Side-chain chemistry of a minibinder directed at a MarR family regulator

A protein surface that mixes a little exposed hydrocarbon with many charged groups poses a chemical problem: a binder must cover the nonpolar part while compensating any charges it strips of water. The site considered here is such a surface, mostly helical and rich in carboxylates, on a DNA-binding MarR family transcriptional regulator from Actinomycetes. All structures and outcomes below are computed rather than measured, and real binding may differ.

Target sequence: MSTVGSVRNLMTELTSDEIRLWRAWTSASEVSRRRIADDVGAATGLSASDFGVLSRLVHLGEGTLRQNELAASMDWHRSRLSHQLSRMEQRGQVSRSSAGGGMVVTITDAGRAAIDAARPVHAEAVRKHLSGLVPEGQFDAFVDALERIAEGA

Starting binder sequence: MSDGVKAANAFIRLVSRDPDSPELFARELKRILEKAKKDPAKARRLLSEPFNFYLERQANRAANGRATPLSAESRSLLRELREFLRRNR

Predicted starting complex, target first:
């Protein structure tokens, strides 16, 4: 039993504060992401992947992107995006056509209506499950820390 | 076409593919930042979501062991662009 305590003091062992941070971060990131996606899905029927595709079409492509550009933006394999787009096409949210030697993805009027309706739901979900839970006066420091962690410097 | 639109379009083109070299990436980032500062309100409006998508992509690539190392200059320019976008008015 005391051997565990000795091992915990070695350079290969996390401190209790480091464990607390790691557990809190792992839980918070997973739970907040899931709760935001659930709120959006329950209110709008859009999955997180649907939302991500439609948002990129609007903000990166003014409604249209080449399929390979969209896959690169999401960091997805081509086949994963193709499957996702087939489902969205079946729901009338996007269309695909050939142009200039490749597939082009275009948001439909129904897709625009869906993302427009989802945007305020998503904003409220982010407030409820993430930003609104950050203590007053700590917001900038919290965001700065997260950005440093994501950058790796 | 305004400098804000030019900056946003240039950024979108820059991050739509892996860079050929760290020097070219940094050069284009510098040009983008210069144009954004000439038309700050429009640049902030148009760049914010594309920049967020870029950061998300980079995090995903790093998690999968596929991150392309950035030069010190590129990292500094990206931090400057992030700060520029945070000054939303």
């Amino acid at each position: 039993m005391s051997t565990v305590g000795s091992v915990r003091n070695l350079m290969t062992e996390l401190t209790s504060d480091e464990i607390r941070l790691w557990r809190a971060w792992t839980s918070a990131s997973e739970v907040s992401r899931r709760r935001i996606a659930d709120d959006v899905g329950a209110a709008t029927g859009l999955s997180a992947s649907d939302f991500g595709v439609l948002s990129r079409l609007v903000h990166l492509g003014e409604g249209t992107l080449r399929q390979n550009e969209l896959a690169a933006s999401m960091d997805w394999h081509r086949s994963r995006l193709s499957h996702q787009l087939s489902r969205m096409e079946q729901r009338g949210q996007v269309s695909r056509s050939s142009a200039g030697g490749g597939m082009v993805v275009t948001i439909t009027d129904a897709g625009r209506a869906a993302i427009d309706a989802a945007r305020p739901v998503h904003a409220e979900a982010v407030r409820k499950h993430l930003s609104g839970l950050v203590p007053e006066g700590q917001f900038d420091a919290f965001v700065d820390a997260l950005e440093r962690i994501a950058e790796g410097a | 076409m305004s400098d804000g639109v030019k900056a946003a379009n240039a950024f979108i083109r820059l991050v739509s593919r892996d860079p050929d070299s760290p020097e070219l990436f940094a050069r284009e980032l510098k040009r983008i930042l210069e144009k954004a500062k000439k038309d700050p309100a429009k640049a902030r409006r148009l760049l914010s979501e594309p920049f967020n998508f870029y950061l998300e992509r980079q995090a995903n690539r790093a998690a999968n062991g596929r991150a392309t190392p950035l030069s010190a200059e590129s990292r500094s320019l990206l931090r400057e662009l992030r700060e520029f976008l945070r000054r939303n008015r």

In the 89-residue starting binder, Ile12, Pro50 and Phe53 gather around target Leu60. Binder helix 3 also pairs Glu56 with target Arg56 and Arg61 with target Asp75, while arginines on helix 4 meet target Asp144, Glu147 and Glu151. All mutations are in the binder, and each mutant is made from and compared with the template, the best design so far.

In the Glu49Ser/Arg57Trp/Asn60His mutant, predicted recognition of the target is far poorer than in the template. These helix 3 positions originally touch target His59, Ala72 with Ser73, and Asp75, respectively. The mutant cannot be placed reliably, so its contacts are unknown, but a rigid indole may fail to reproduce the hydrogen bond from binder Arg57 to the backbone of target Ala72.

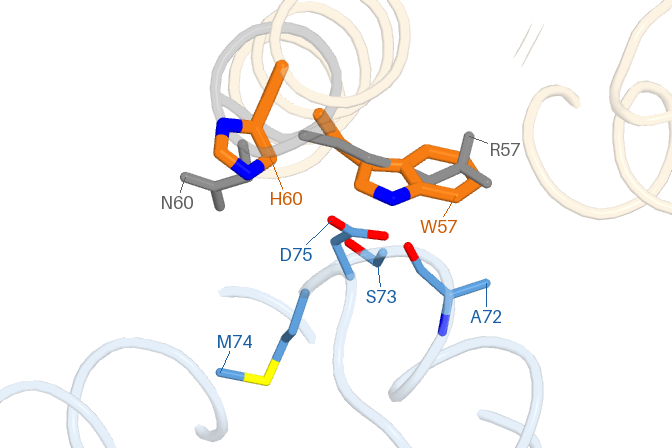
Arg57Trp and Asn60His are overlaid on the template pose near target Ala72, Ser73 and Asp75, with old side chains gray, new ones orange and target residues blue. These views use one predicted model apiece and draw its polar contacts as dashes; the text counts only contacts that most of the models share.

Against the target, Asn60Asp/Arg61Gln/Arg86Phe is expected to make a far worse binder. No dependable complex emerges. In the template, Asn60 and Arg61 both meet target Asp75, and Arg86 bridges to target Asp144 and Glu147. Removing two positive charges and adding a negative one plausibly suits this acidic surface poorly.

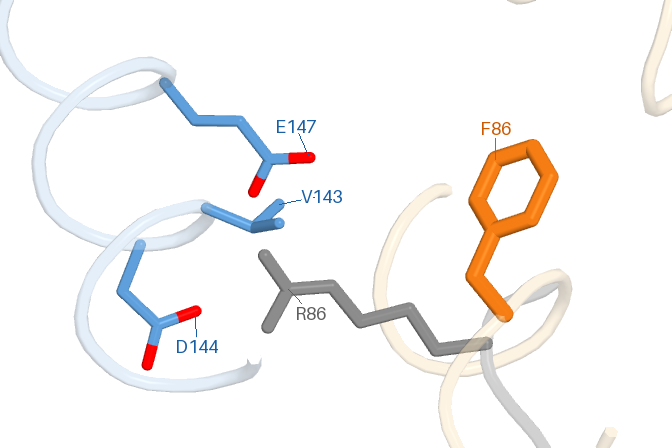
Arg86Phe is overlaid on the template pose beside target Val143, Asp144 and Glu147.

Relative to the template, Arg13Ala/Glu49Tyr/Asn52Ile makes the modelled interaction much weaker. Neither Arg13 on binder helix 1 nor Asn52 on helix 3 has a persistent partner in the target, and Glu49 simply rests against target His59. With the mutant's position uncertain, these contacts do not explain so large a loss.

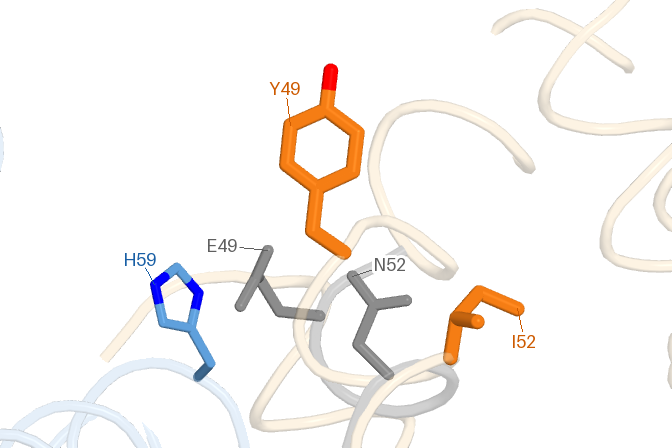
Glu49Tyr and Asn52Ile are overlaid on the template pose with target His59.

The likely effect of Phe53Met/Arg61Gln/Asn64Val is that binding gets much weaker. On template helix 3, Phe53 covers target Ser55, Arg56 and Leu60, Arg61 pairs with target Asp75, and Asn64 only grazes that aspartate. The mutant has no convincing bound arrangement, perhaps because it gives up a broad aromatic face and an ion pair together.

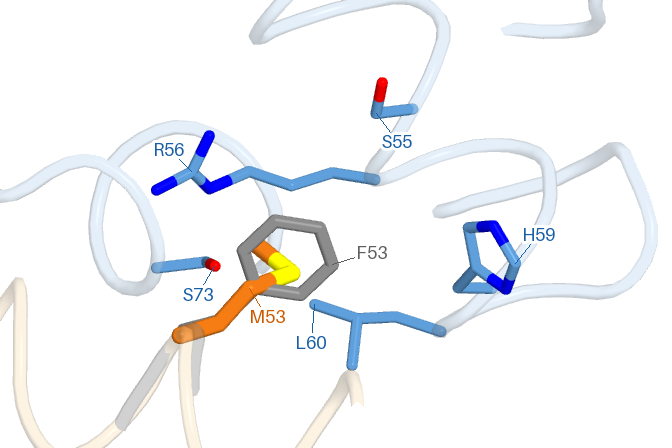
Phe53Met is overlaid on the template pose among target Ser55, Arg56, His59 and Leu60.

Taken as a set, Glu49Lys/Phe53Met/Arg61Leu appears in the prediction to disfavor binding strongly. The same ring and the same salt bridge are removed, now with a charge reversal beside target His59, and again the binder cannot be located with confidence. The repetition casts suspicion on the changes at binder positions 53 and 61 without separating them.

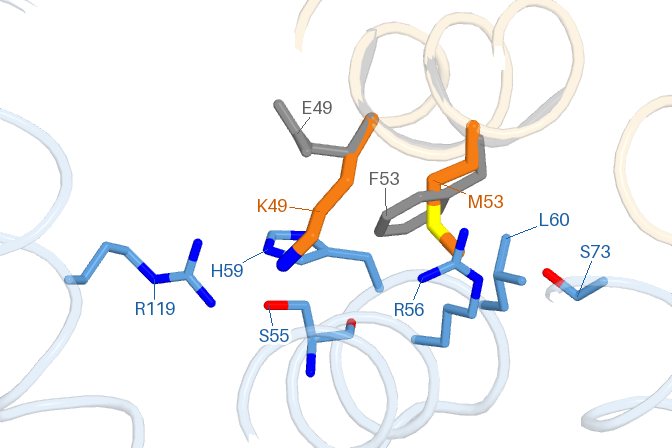
Phe53Met and Glu49Lys are overlaid on the template pose near target Arg56, His59, Leu60 and Arg119.

In the Asn60Gln/Arg66Leu/Arg82Lys mutant, computed recognition is far poorer than in the template. Beforehand, binder Asn60 touches target Asp75, binder Arg66 reaches from a loop to pair with it, and binder Arg82 engages target Glu147 and Glu151. Altered reach or lost charge could disturb these polar contacts, but there is no trustworthy structure to show which matters.

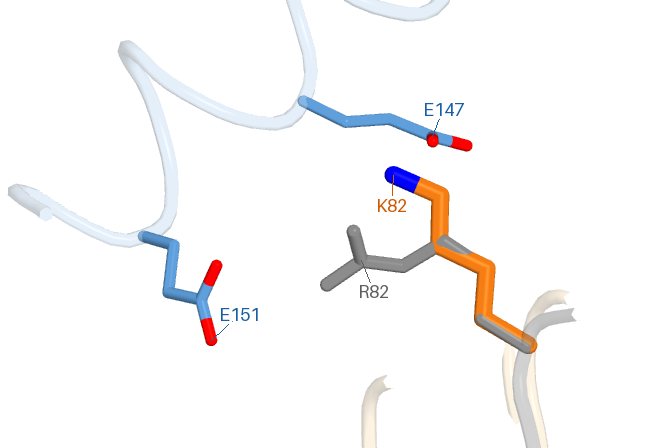
Arg82Lys is overlaid on the template pose beside target Glu147 and Glu151.

Ser16Gly/Glu49Arg/Arg79Ala is predicted to make a worse binder. On helix 1, glycine loses the serine's marginal contact with target Ala72, while the new Arg49 lies against target His59 as the glutamate does. On helix 4, Ala79 cannot keep the salt bridge to target Glu151. Binder Arg57 also loses its hydrogen bond to the target backbone, and these missing polar links may account for the decline.

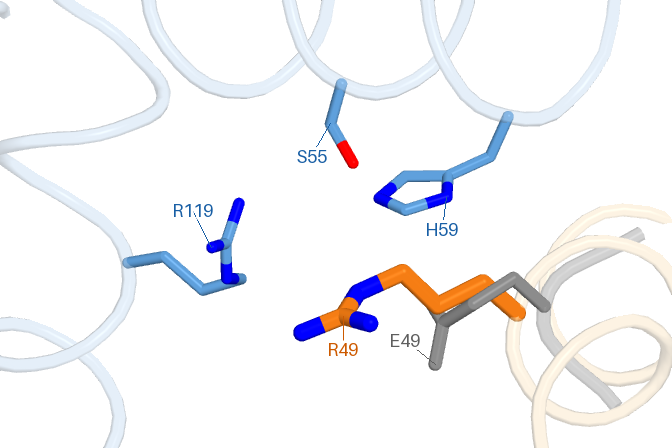
Glu49Arg is shown with target Ser55, His59 and Arg119.

Relative to the template, Glu49Gln/Arg82Lys/Arg86Met makes the predicted interaction weaker. Binder Gln49 stays against target His59, and binder Lys82 forms salt bridges to both target Glu147 and Glu151. Neutral Met86, however, abandons the arginine's pairing with target Asp144 and Glu147. That is the most visible loss, although its effect is not isolated.

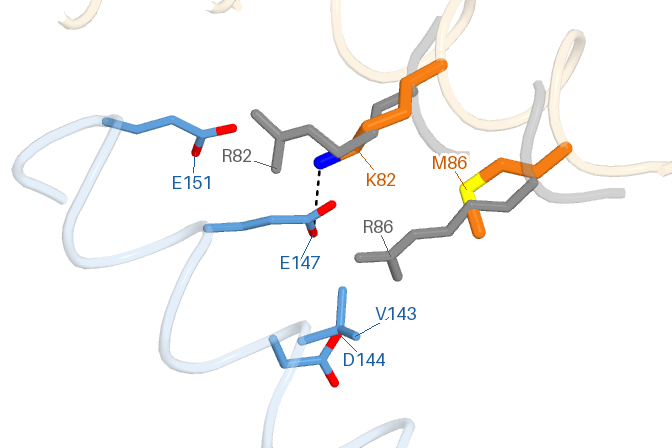
Arg82Lys and Arg86Met are shown with target Asp144, Glu147 and Glu151.

The expected effect of Phe25Tyr/Glu28Gln/Arg66Leu is that binding gets much stronger. The binder shifts, and two helix 2 positions that had no stable contact join the interface. Tyr25 lies against target Leu60 and Ser73, while Gln28 touches target Leu60 and Leu65 and hydrogen-bonds to target Glu69. Replacing a carboxylate with an amide may let the helix approach that glutamate without repulsion, and tyrosine may suit the partly polar edge of the leucine patch.

In the new arrangement, binder Arg27 and Lys35 pair with target Glu69 and Glu62, respectively, and binder Phe53 extends to target His59. In exchange, binder Ile12 leaves target Leu60, binder Arg57 no longer packs against target Ala72, and Leu66 gives up the loop's salt bridge to target Asp75. Arg66Leu has now appeared in both a large loss and a large gain, so that bridge is dispensable at least in this setting. All three mutations pass into the new template.

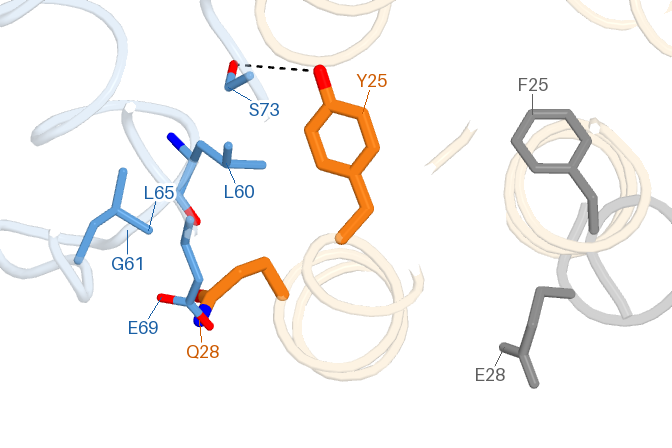
Glu28Gln and Phe25Tyr are shown with target Leu60, Leu65, Glu69 and Ser73, the earlier binder being overlaid on the mutant's pose.

Taken together, Leu24Phe/Arg27Met/Glu56Phe appears to disfavor modelled binding strongly. On template helix 2, Leu24 rests on target Asn68 and Glu69, and Arg27 pairs with the latter; on helix 3, Glu56 pairs with target Arg56. No reliable placement is found, possibly because nonpolar replacements leave target charges of both signs uncompensated.

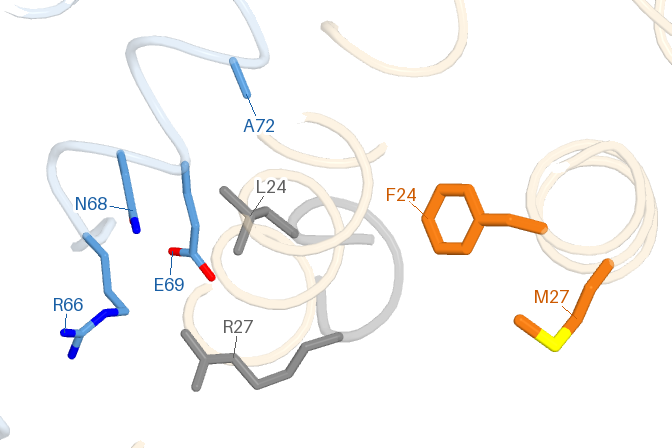
Leu24Phe and Arg27Met are overlaid on the template pose near target Arg66, Asn68, Glu69 and Ala72.

In the Glu49Tyr/Pro50Leu/Asn52Met mutant, predicted recognition is poorer than in the template. On binder helix 3, Tyr49 keeps the contact with target His59, Leu50 meets target Leu60 where proline meets His59, and position 52 remains out of contact. Binder Leu24 gains contacts with target Leu60 and Leu65, while binder Gln28 trades its contact with Leu65 for a hydrogen bond to the Leu60 backbone. These exchanges give no clear reason for the decline.

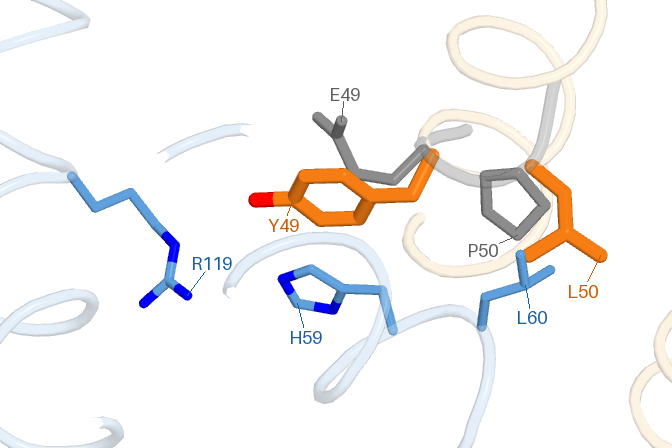
Pro50Leu and Glu49Tyr are shown with target His59, Leu60 and Arg119.

Against the target, Leu24Val/Lys35Tyr/Arg86His is computed to make a far worse binder. Valine shortens the side chain that meets target Asn68 and Glu69, tyrosine removes a positive partner of target Glu62, and mostly neutral histidine replaces the partner of target Asp144 and Glu147. Poorer charge pairing on both helices 2 and 4 is a reasonable inference, though the mutant's bound geometry is unresolved.

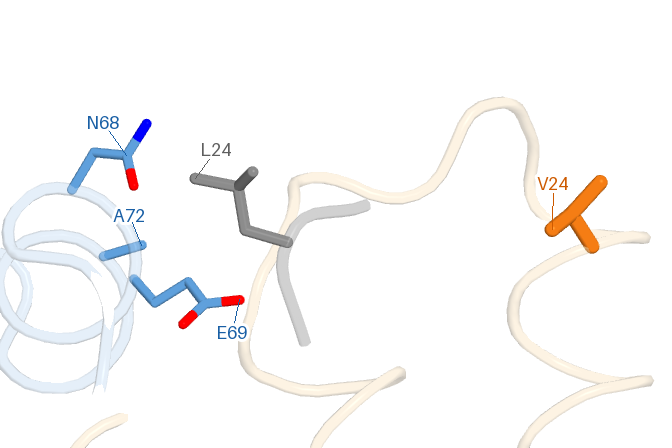
Leu24Val is overlaid on the template pose near target Asn68, Glu69 and Ala72.

Relative to the template, Leu24Met/Gln28Met/Leu78Phe makes the computed interaction much weaker. The binder shifts, and neither methionine keeps its predecessor's contacts around target Glu69. On helix 4, Phe78 only brushes target Glu151, against which the leucine packs. Binder Tyr25 also leaves target Leu60, and the salt bridges of binder Arg27 and Lys35 disappear. This loosening fits a role for the Gln28 amide in positioning helix 2, although the other mutations may contribute.

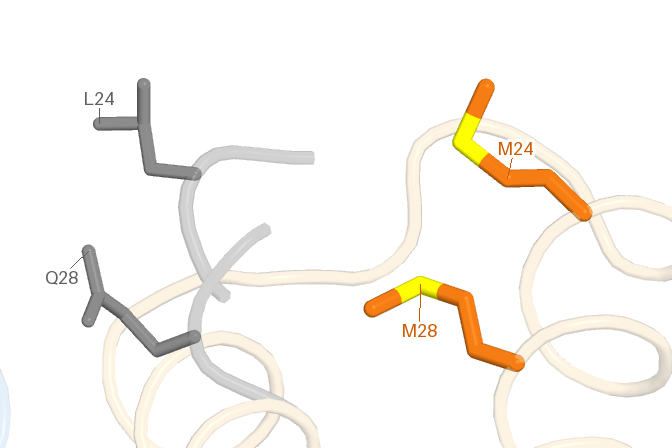
Gln28Met and Leu24Met are shown with the template overlaid on the mutant's pose and no target residue within drawing range.

The predicted effect of Pro22Val/Arg31Lys/Phe53Leu is that binding gets much weaker. In the template, loop residue Pro22 touches target Ala72, Arg31 on helix 2 pairs with target Glu62, and Phe53 spans target Ser55, Arg56, His59 and Leu60. Every replacement preserves charge or nonpolar character, yet no credible complex results, suggesting that shape matters at one or more of these positions.

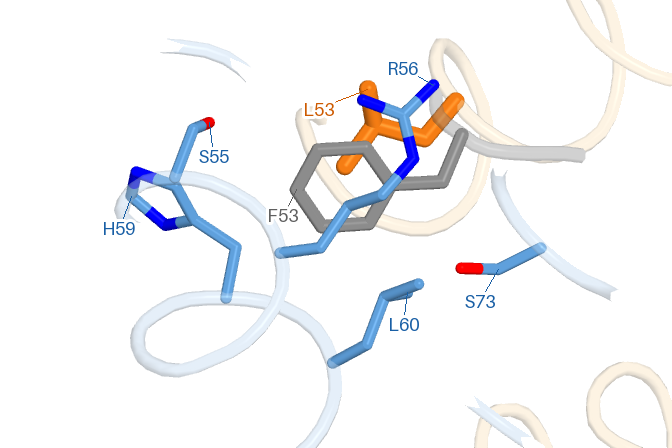
Phe53Leu is shown among target Ser55, Arg56, His59, Leu60 and Ser73.

As a group, Glu49Lys/Arg57Asn/Arg89Lys appears to disfavor predicted binding strongly. Template Glu49 adjoins target His59, Arg57 hydrogen-bonds to the backbone of target Ala72 and touches target Ser73, and terminal Arg89 has no lasting contact. The mutant's placement is uncertain, but asparagine may be too short to reach that backbone, and the charge reversal may add to the cost.

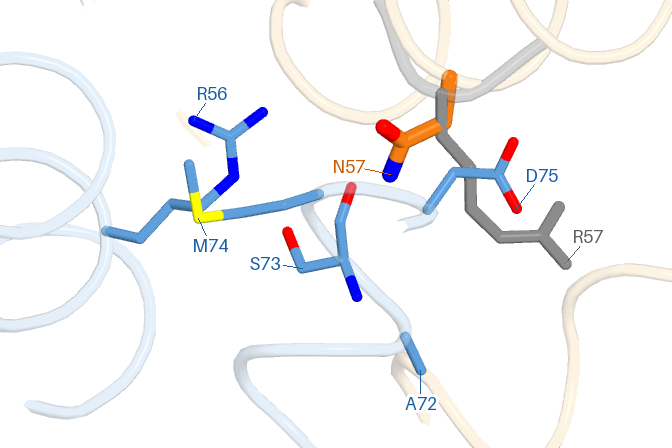
Arg57Asn is overlaid on the template pose near target Ala72, Ser73 and Asp75.

In the Asp3Glu/Leu33Ala/Asn88His mutant, predicted recognition is improved over the template. The positions lie in helix 1, helix 2 and the terminal loop, and none contacts the target consistently before or after. Elsewhere, binder Tyr25 gains contact with target Ala72, binder Leu29 meets target Leu60, and binder Arg31 hydrogen-bonds to that leucine's backbone, while binder Arg27 loses its bridge to target Glu69. The benefit is presumably indirect, perhaps a small resettling of helix 2, and cannot be assigned to one mutation. All three are carried forward.

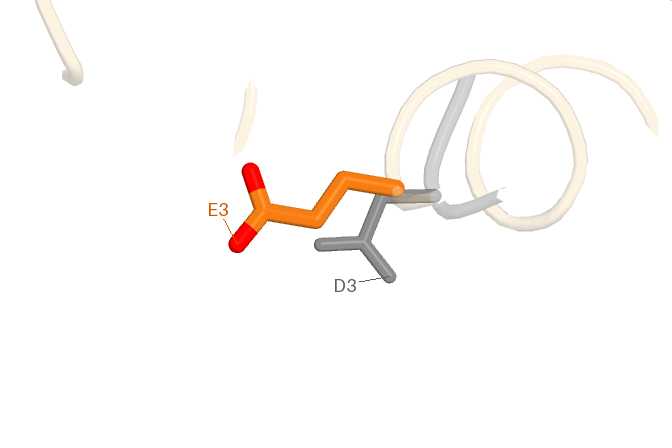
Asp3Glu is shown with no target residue within drawing range.

Tyr25Arg/Arg31Lys/Arg82Ala is expected to make a far worse binder. It removes the ring covering target Leu60, Ala72 and Ser73, alters the side chain linking target Glu62 and the Leu60 backbone, and deletes a partner of target Glu147 and Glu151. No well-defined complex is obtained, and lost packing and lost charge pairing are both plausible causes.

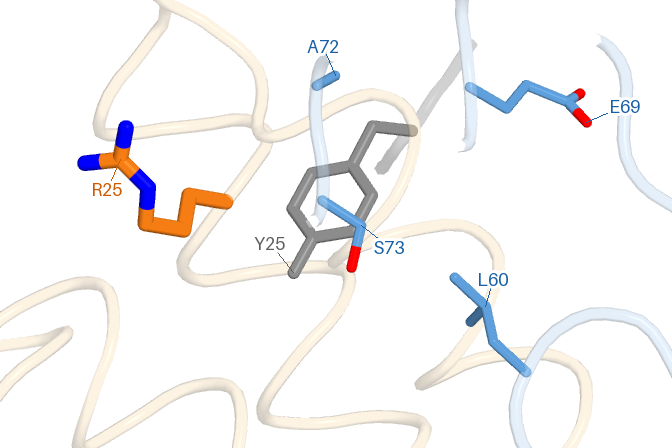
Tyr25Arg is overlaid on the template pose among target Leu60, Glu69, Ala72 and Ser73.

The best design overall carries Asp3Glu, Phe25Tyr, Glu28Gln, Leu33Ala, Arg66Leu and Asn88His. It is predicted to bind far better than the starting design, and its interface is modelled with confidence.

Final binder sequence: MSEGVKAANAFIRLVSRDPDSPELYARQLKRIAEKAKKDPAKARRLLSEPFNFYLERQANRAANGLATPLSAESRSLLRELREFLRRHR

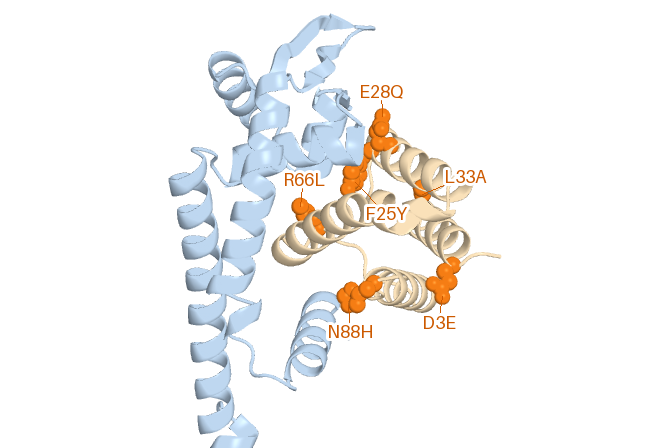
The whole final complex is shown with the target pale blue, the binder pale orange and side chains that differ from the start as orange spheres.

The predictions favor a binder that surrounds target Leu60 from both helix 2 and helix 3, using aromatic rings at binder positions 25 and 53, leucine at 29, and a neutral amide at 28 that can also hydrogen-bond to target Glu69. Binder Glu49 and Pro50 cover neighboring target His59, and binder Pro22 meets target Ala72. Around this center they favor complementary polar groups: binder Arg31 and Lys35 for target Glu62, binder Glu56 for target Arg56, binder Asn60 and Arg61 for target Asp75, binder Arg82 for target Glu147 and Glu151, and the long binder Arg57 and Arg75 for the target backbone at Ala72 and Glu151.

Because the mutations come in groups, each preference is an inference. The predictions argue against replacing the central rings or the amide, and against stripping several charged partners at once, although individual salt bridges can be lost as other contacts form. Even conservative exchanges warrant caution, and extra hydrophobic bulk facing the target's carboxylates is not expected to substitute for matched charge and reach.